Side-chain substitutions in a minibinder against a bacterial nucleotidyl transferase domain protein

The starting design is a 71-residue minibinder that sets three helices and an N-terminal loop against a bacterial polymerase nucleotidyl transferase domain-containing protein. All structures and binding effects here are computational predictions that experiments would have to confirm.

Target sequence: MASSDFLSDFPTRYEESIPLFTGEGCLPPGDFLPFRMEFERRFVESGDRVRRNSIYQGWNTHRHDLVRAGLPEAARQLLNGSYTTAKDSPGDIDIAVEVPLSGSRELASLTPDHPIVKLLLGPLMRPTYHCDAYPIYALPKADPSYSSVTVRAVEYWTKWFGRSRSGSPKGRLWATTGGLR

Starting design: MEKLTIQDAPELYEAFNDERHKAGGPDLSINELVDKEKAILKRVFDAVENPSPEVRAAYELEARLLEAFRQ

Structure prediction before any mutation:
Amino acid sequence: MASSDFLSDFPTRYEESIPLFTGEGCLPPGDFLPFRMEFERRFVESGDRVRRNSIYQGWNTHRHDLVRAGLPEAARQLLNGSYTTAKDSPGDIDIAVEVPLSGSRELASLTPDHPIVKLLLGPLMRPTYHCDAYPIYALPKADPSYSSVTVRAVEYWTKWFGRSRSGSPKGRLWATTGGLR
Amino acid sequence: MEKLTIQDAPELYEAFNDERHKAGGPDLSINELVDKEKAILKRVFDAVENPSPEVRAAYELEARLLEAFRQ
């Protein structure tokens, strides 16, 4: 696996318009970073609006708590799960959250008490925030653990969140931790 | 004491996320989720043949992270 090129798997260009869902109910392939109003129209004000709004507010609170814990507002998140599909009443939202670190020494210093680590414990975030939230620890390219930590994780989550339940390619939906424009 | 995260053991990390990511189901309490997540992690770790010290340390740390969230 070519490790030095995997930062290029995080897109530098995004489509701002969200296309129609495919017949499978997923976004077609692409990388989308929508405006807030379009996100709200497509994913909050559709289907089971009570449930979808509840999840949206939980995710908003989770992003706020990440910023308060010290995560940069510009830190990207890759969104997934049935929330990002045409499913009427999704259970939660899945997110993979970019966590920039200065290097593997900072990564090794992360403990259960770390305020950002406590917010990125996967399904444990679900009761409070309606999110399954996972970290992507982003190390500098020069760090000796860059390939095994950052490149592997970016590849894993972008592959996982870029495929439908049937395995077909689908669109990847993005946001920043500070929110949508 | 050097500390390792589960991301320092990428095969374990990926296998754990594969299993936990499949979960749909009823709303569970935080303590029930801690138990479920720890059980998944253990099952995935037990499937690792001849785990290295790094993989074992990553497993043990992740289990402690999950347990610390118990109410």
């Amino acid at each position: 696996m070519a490790s030095s090129d995997f930062l290029s798997d995080f897109p530098t260009r995004y489509e701002e318009s969200i296309p129609l869902f495919t017949g499978e109910g997923c976004l077609p392939p692409g990388d989308f970073l929508p405006f807030r109003m379009e996100f709200e129209r497509r994913f909050v004000e559709s289907g089971d609006r009570v449930r979808r709004n509840s999840i949206y507010q939980g995710w908003n609170t989770h992003r706020h708590d990440l910023v308060r814990a010290g995560l940069p507002e510009a830190a990207r998140q890759l969104l997934n799960g049935s929330y990002t599909t045409a499913k009427d009443s999704p259970g939660d939202i899945d997110i993979a959250v970019e966590v920039p670190l200065s290097g593997s020494r900072e990564l090794a210093s992360l403990t259960p008490d770390h305020p950002i680590v406590k917010l990125l414990l996967g399904p444990l975030m679900r009761p409070t925030y309606h999110c399954d939230a996972y970290p992507i620890y982003a190390l500098p390219k020069a760090d000796p653990s860059y390939s095994s930590v950052t490149v592997r994780a970016v590849e894993y989550w972008t592959k996982w969140f870029g495929r439908s339940r049937s395995g077909s390619p689908k669109g990847r939906l993005w946001a920043t931790t500070g929110g949508l424009r | 004491m050097e500390k390792l995260t589960i991301q320092d053991a990428p095969e374990l990390y990926e296998a754990f996320n594969d299993e936990r990511h499949k979960a749909g189901g009823p709303d569970l309490s935080i303590n029930e989720l801690v138990d479920k997540e720890k059980a998944i992690l253990k099952r995935v770790f037990d499937a690792v043949e001849n785990p290295s010290p790094e993989v074992r340390a990553a497993y043990e740390l992740e289990a402690r992270l999950l347990e610390a969230f118990r109410q």

Binder helix 1 lies along the target aromatics Y134, Y156, W157 and W160. Helix 2 covers target P123, L124 and P127, helix 3 meets target P112, L121, L124 and M125, and the N-terminal loop reaches target L107, A108, Y137 and R152. Every substitution is in the binder, and each candidate is built from and compared with the working design, the best one so far.

With T5→A + N17→D + R20→W, the candidate is expected to be a much weaker binder. Originally, loop residue T5 touches target L107, while in helix 1 N17 lies against target Y156 and W157, and R20 meets target Y134 and hydrogen-bonds to the L121 backbone. The candidate cannot be placed reliably, so its contacts are unknown and no single substitution can be blamed.

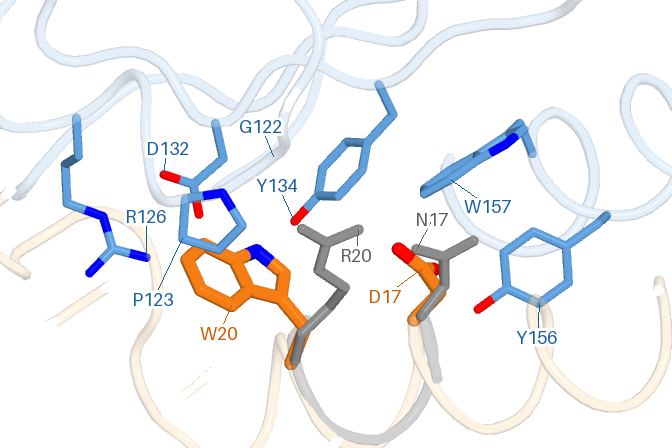
R20→W and N17→D are overlaid on the earlier pose near target Y134, Y156 and W157, with old side chains gray, new ones orange and target residues blue. In every panel, a dashed line is a polar contact in that particular model; only those that persist from model to model count as bonds in the text.

E11→L + E14→D + R20→E is predicted to destabilize the complex severely. Loop residue E11 only grazes target R152, but E14 in helix 1 forms a salt bridge with it and touches target Y156. Shortening that acid and reversing the charge at binder position 20 could each disrupt helix 1 contacts, though no dependable pose shows this.

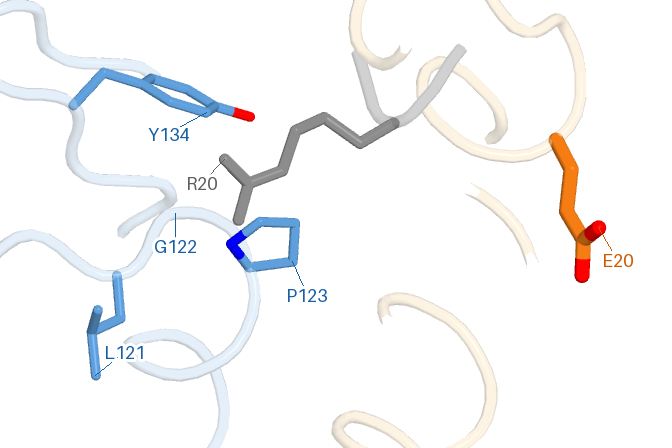
R20→E is overlaid on the earlier pose near target L121, G122, P123 and Y134.

With F69→D alone, the modelled interface deteriorates sharply. The phenyl ring in helix 3 rests on target L121, L124 and M125, whereas the aspartate candidate finds no convincing placement. The likely cause is that a small, charged group covers this hydrophobic patch poorly and is costly to remove from water.

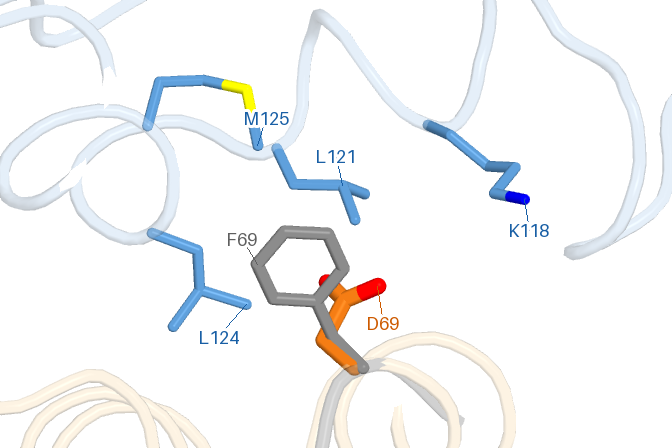
F69→D is overlaid on the earlier pose near target L121, L124 and M125.

P10→L + N17→T + E37→N is expected to give a far weaker binder. The substitutions affect separate contacts: loop residue P10 with target R152, helix 1 residue N17 with target Y156 and W157, and helix 2 residue E37 with target P123. The resulting complex is too uncertain to reveal which matters most.

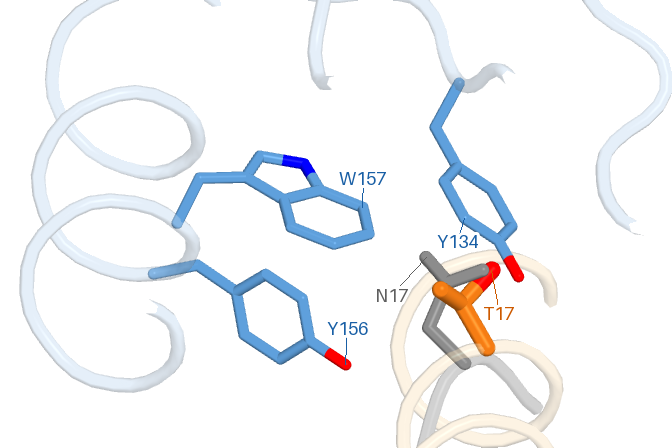
N17→T is shown with target Y134, Y156 and W157.

L66→I is predicted to stabilize the complex and enters the working design. In helix 3, leucine hardly reaches target L124, while isoleucine sits against it, suggesting that branching nearer the backbone fits better here. Binder E37 also gains target L124 and binder L65 gains target L121, although binder L33 and V34 lose L124 and binder H21 loses target D94.

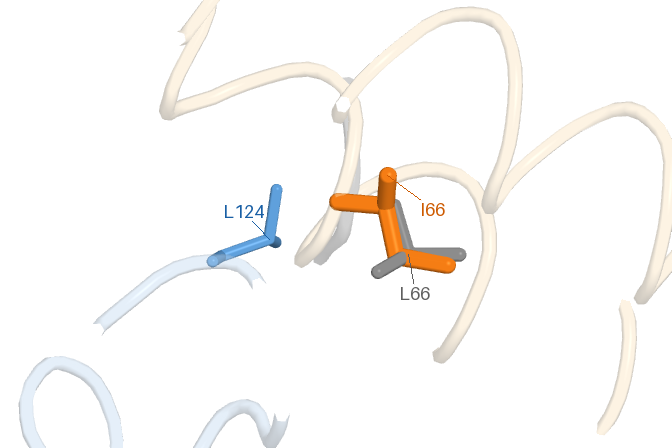
L66→I is shown with target L124.

L65→I + F69→L is predicted to destabilize the complex greatly. In helix 3, L65 contacts target P112 and L121, beside the patch under binder F69. Both replacements are hydrophobic, yet no reliable pose remains, which suggests that size and shape matter at one or both positions.

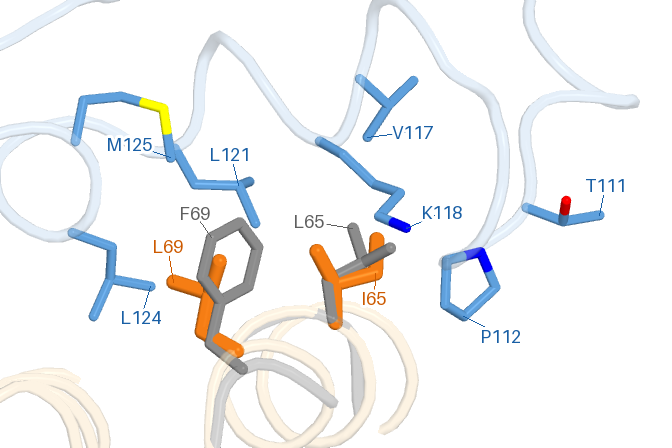
F69→L and L65→I are overlaid on the earlier pose near target P112, L121, L124 and M125.

With I6→L + D8→Q, the modelled interface improves, and both loop substitutions are carried forward. Position 6 has no steady target contact before or after. D8 only brushes target L107, whereas Q8 rests against it, plausibly because a longer, neutral side chain suits a nonpolar neighbor. Binder T5 now touches target L107 and L110, and binder Q7 gains a hydrogen bond to the target Y137 backbone. Either substitution could be responsible.

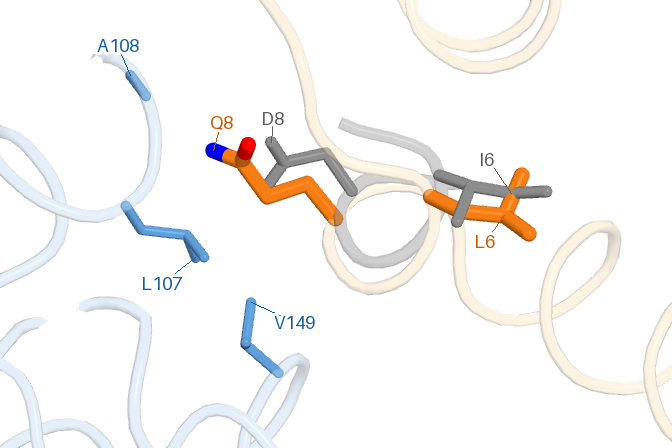
D8→Q and I6→L are shown with target L107, A108 and V149.

E2→S leaves predicted binding essentially unchanged and is not kept. Neither side chain at this loop position engages the target steadily. Elsewhere, binder E37 picks up target L124 while binder I30 loses target P127.

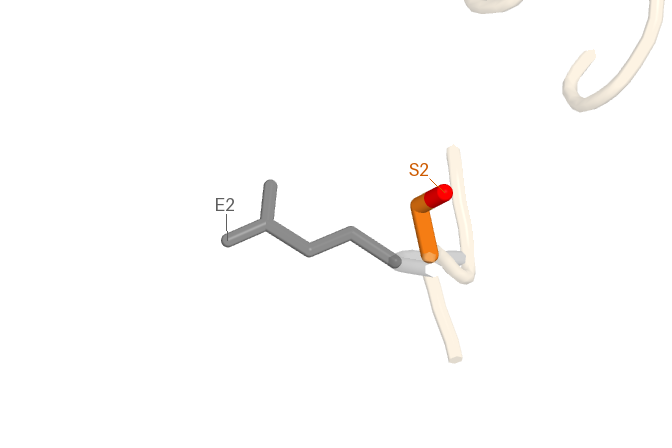
E2→S is shown with no target residue close enough to draw.

The candidate carrying D18→E + F69→W is expected to bind much more weakly. In helix 1, D18 hydrogen-bonds to target Y156 through both backbone and side chain, while E18 instead forms a salt bridge with target R152. W69 meets target P123 and L124, leaving L121 and M125. The binder shifts as a whole, perhaps because one or both larger side chains fit the original arrangement poorly.

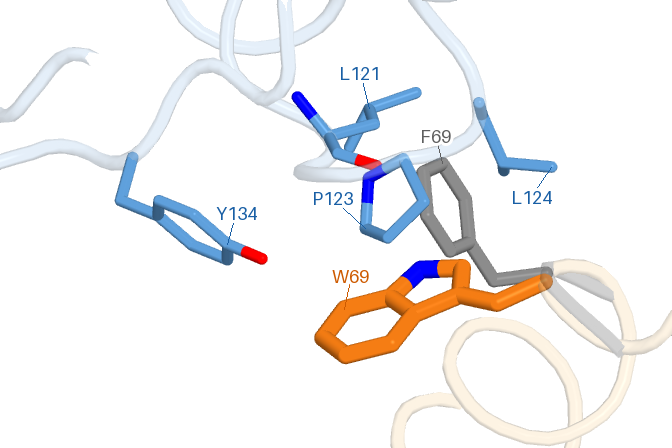
F69→W is shown near target L121, P123, L124 and Y134, with the old binder overlaid on the new pose.

K3→F + L4→R + P26→G is expected to give a stronger binder, and all three loop substitutions join the working design. K3 skims target A108, L110 and T111, whereas F3 settles against T111. Position 4 still lacks a steady partner, and position 26 remains at the fringe of target R126. The backbone of binder G25, however, gains a hydrogen bond to R126, possibly allowed by the flexible glycine next door. Binder I30 gains target L124, while binder Y13 loses its hydrogen bond to the target P135 backbone. The individual contributions are unresolved.

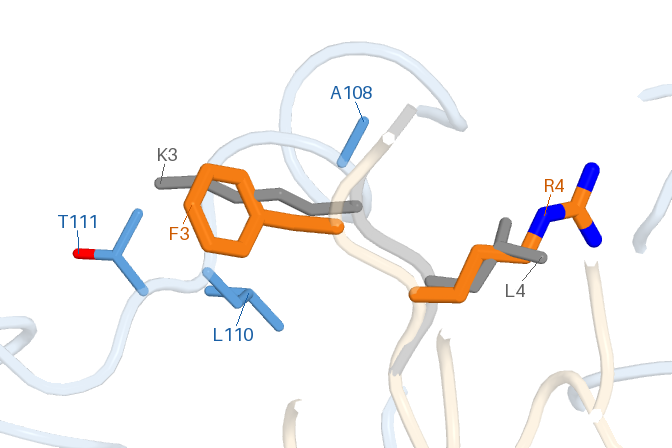
K3→F and L4→R are shown with target A108, L110 and T111.

With P10→D + G25→W + F69→R, the modelled interface deteriorates drastically. The working design uses P10 against target R152, the G25 backbone against target R126, and F69 on the hydrophobic patch. The candidate has no trustworthy pose. Tryptophan may restrict the loop, and arginine may suit the patch as poorly as aspartate does.

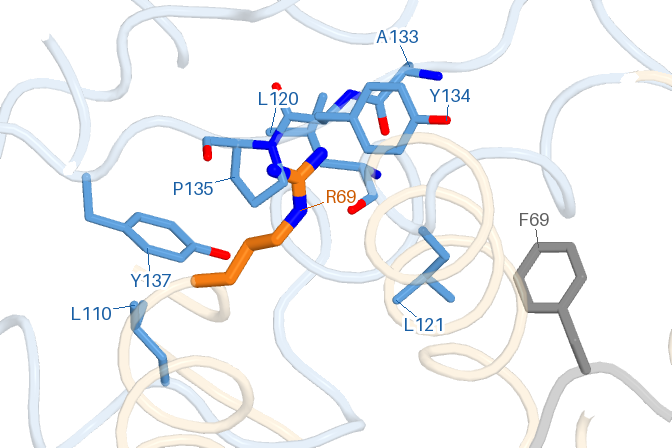
F69→R is overlaid on the earlier pose near target L110, L121, Y134 and Y137.

T5→Y + Q7→Y + L61→I is predicted to destabilize the complex. Binder Q7 nestles among target I136, Y137, V149 and A153, hydrogen-bonding to the Y137 and V149 backbones. Y7 touches target L107, Y137 and V149 without those bonds. Binder position 5 loses target Y137, and position 61 in helix 3 loses target P112. A new salt bridge from binder E11 to target R152 apparently cannot compensate.

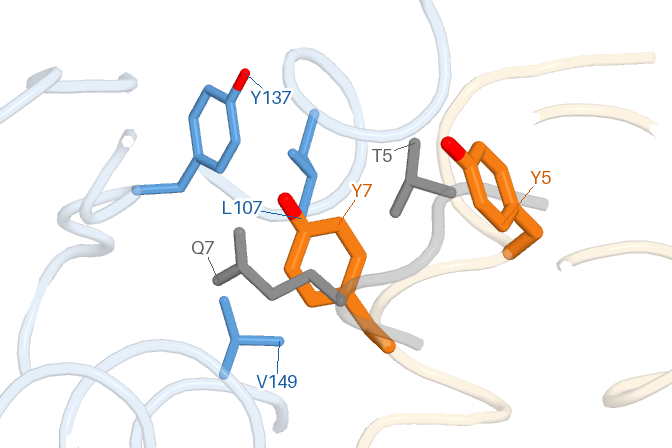
Q7→Y and T5→Y are shown near target L107, Y137 and V149, with the old binder overlaid on the new pose.

R20→Q + E37→W is expected to yield a weaker binder. R20 lies against target Y134, which the shorter glutamine scarcely reaches, and W37 contacts target P123 just as glutamate does. Among other changes, binder H21 loses target W157, although binder Y13 recovers its bond to target P135. Reduced coverage of the target aromatics may explain the decline.

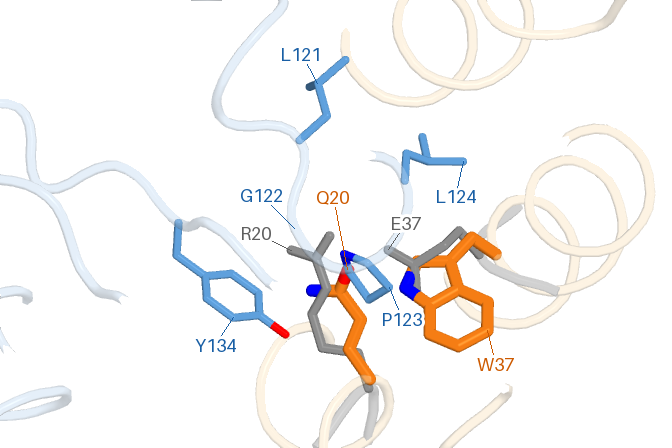
R20→Q and E37→W are shown with target P123, L124 and Y134.

Under Y13→W + E14→L + I30→Y, the modelled interface deteriorates greatly. In helix 1, W13 touches target R152, A153 and Y156 but lacks the tyrosine's hydrogen bond to target W157, while L14 keeps the Y156 contact. In helix 2, Y30 retains target P127 and trades L124 for hydrogen bonds to target T128. Binder Q7 also loses its bond to target Y137, so the added bulk may disturb the N-terminal loop.

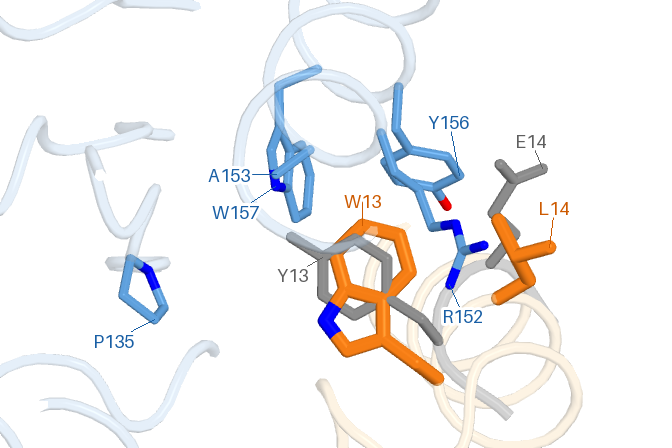
Y13→W and E14→L are shown with target R152, A153, Y156 and W157.

R20→E + L65→I + F69→E is predicted to destabilize the complex strongly. E20 loses target Y134, I65 exchanges target P112 and V117 for L124, and E69 leaves the hydrophobic patch for glancing contacts with target P123 and Y134. The binder shifts and loses its bond to target R126. Charge at position 69 could suffice to explain this, though the other substitutions may contribute.

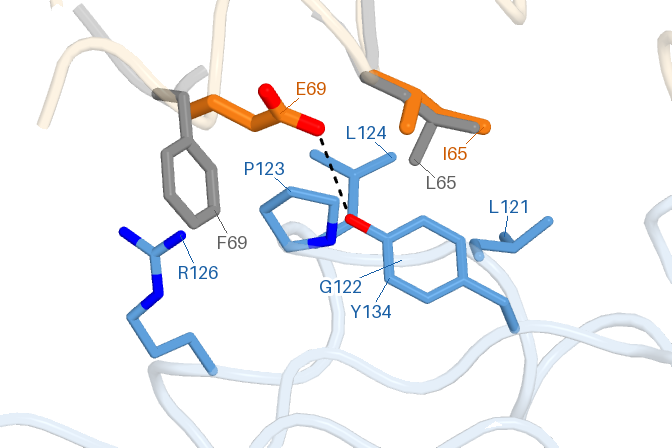
L65→I and F69→E are shown near target L121, P123, L124 and Y134, with the old binder overlaid on the new pose.

With R64→K, the modelled interface is about as favorable as before, and the working design stands. This helix 3 arginine only grazes target P112, and lysine keeps the charge without a steady contact, consistent with a peripheral position.

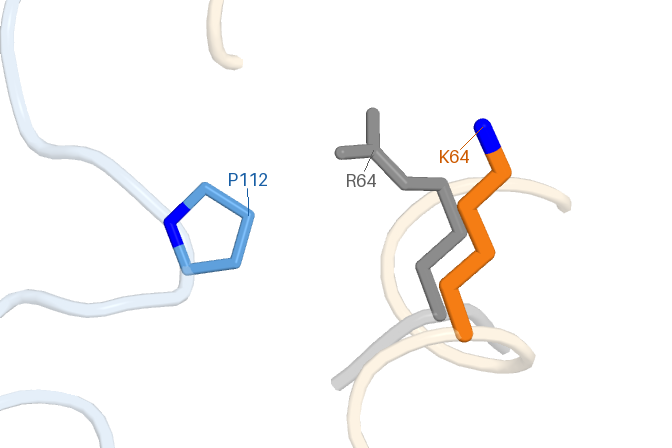
R64→K is shown with target P112.

L65→R has little effect on predicted stability and is not adopted. Leucine contacts target P112, V117 and L121. Arginine keeps P112 and V117 and hydrogen-bonds to the target L110 backbone. Its aliphatic stem probably stands in for part of the leucine, with the polar tip offsetting the loss of L121.

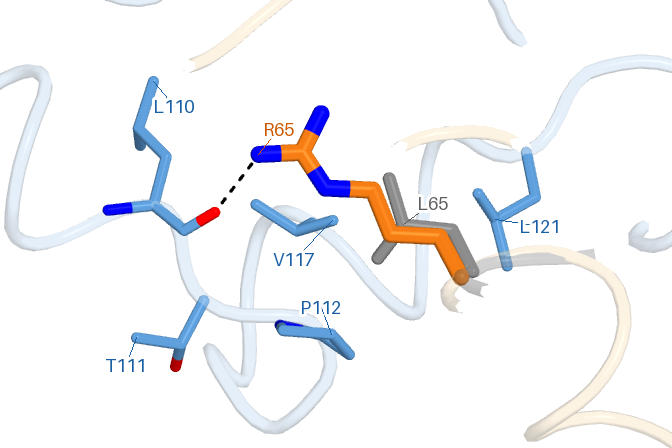
L65→R is shown with target L110, P112, V117 and L121.

E37→D + F69→L is expected to produce a far weaker binder. Both side chains shrink, one over target P123 and the other over target L121, L124 and M125, and no reliable placement emerges. Both candidates containing F69→L fare this way, pointing to a need for the ring, although neither isolates that substitution.

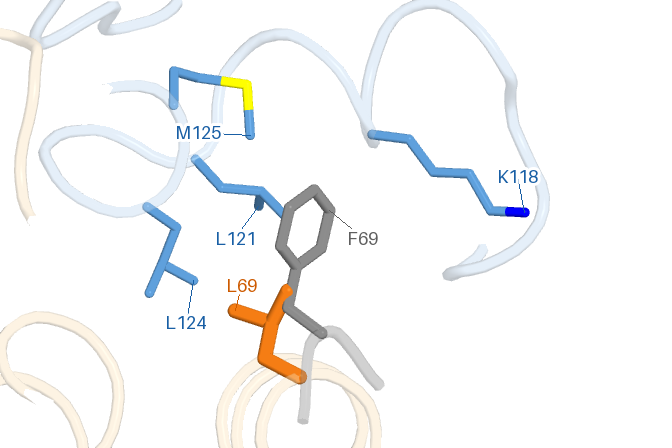
F69→L is overlaid on the earlier pose near target K118, L121, L124 and M125.

The best design overall carries K3→F + L4→R + I6→L + D8→Q + P26→G + L66→I. Its interface is confidently modelled, and it is expected to be a much stronger binder than the starting design.

Final design: MEFRTLQQAPELYEAFNDERHKAGGGDLSINELVDKEKAILKRVFDAVENPSPEVRAAYELEARLIEAFRQ

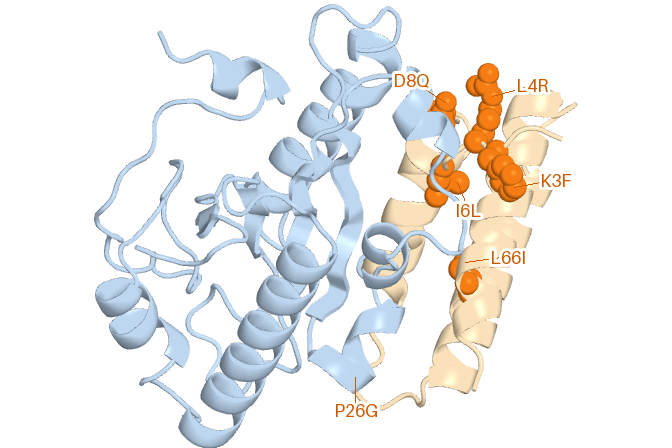
The whole final complex is shown with the target pale blue, the binder pale orange and side chains that differ from the start as orange spheres.

The predictions favor a binder that covers target L121, L124 and M125 with phenylalanine at position 69, supported by isoleucine at 66. Aspartate at 69 is very damaging alone, and every combination placing leucine, tryptophan, arginine or glutamate there also fares badly. Binder position 65 accepts leucine or arginine, apparently because both lay aliphatic carbon against target P112 and V117. Positions 2 and 64 tolerate the replacements tried.

The remaining preferences are less certain because they come from combined substitutions. Along the target aromatics, the predictions favor keeping binder Y13 and D18 as hydrogen-bond partners for target W157 and Y156, with N17, the long R20 and the unvaried H21 lying against the rings. In the binder loops, they favor glutamine at 7 for bonds to the target backbone, glutamine at 8 beside target L107, phenylalanine at 3 beside target T111, and glycines at 25 and 26 near target R126. They argue against putting charge at position 69 or exchanging well-placed hydrogen bonds for bulkier side chains.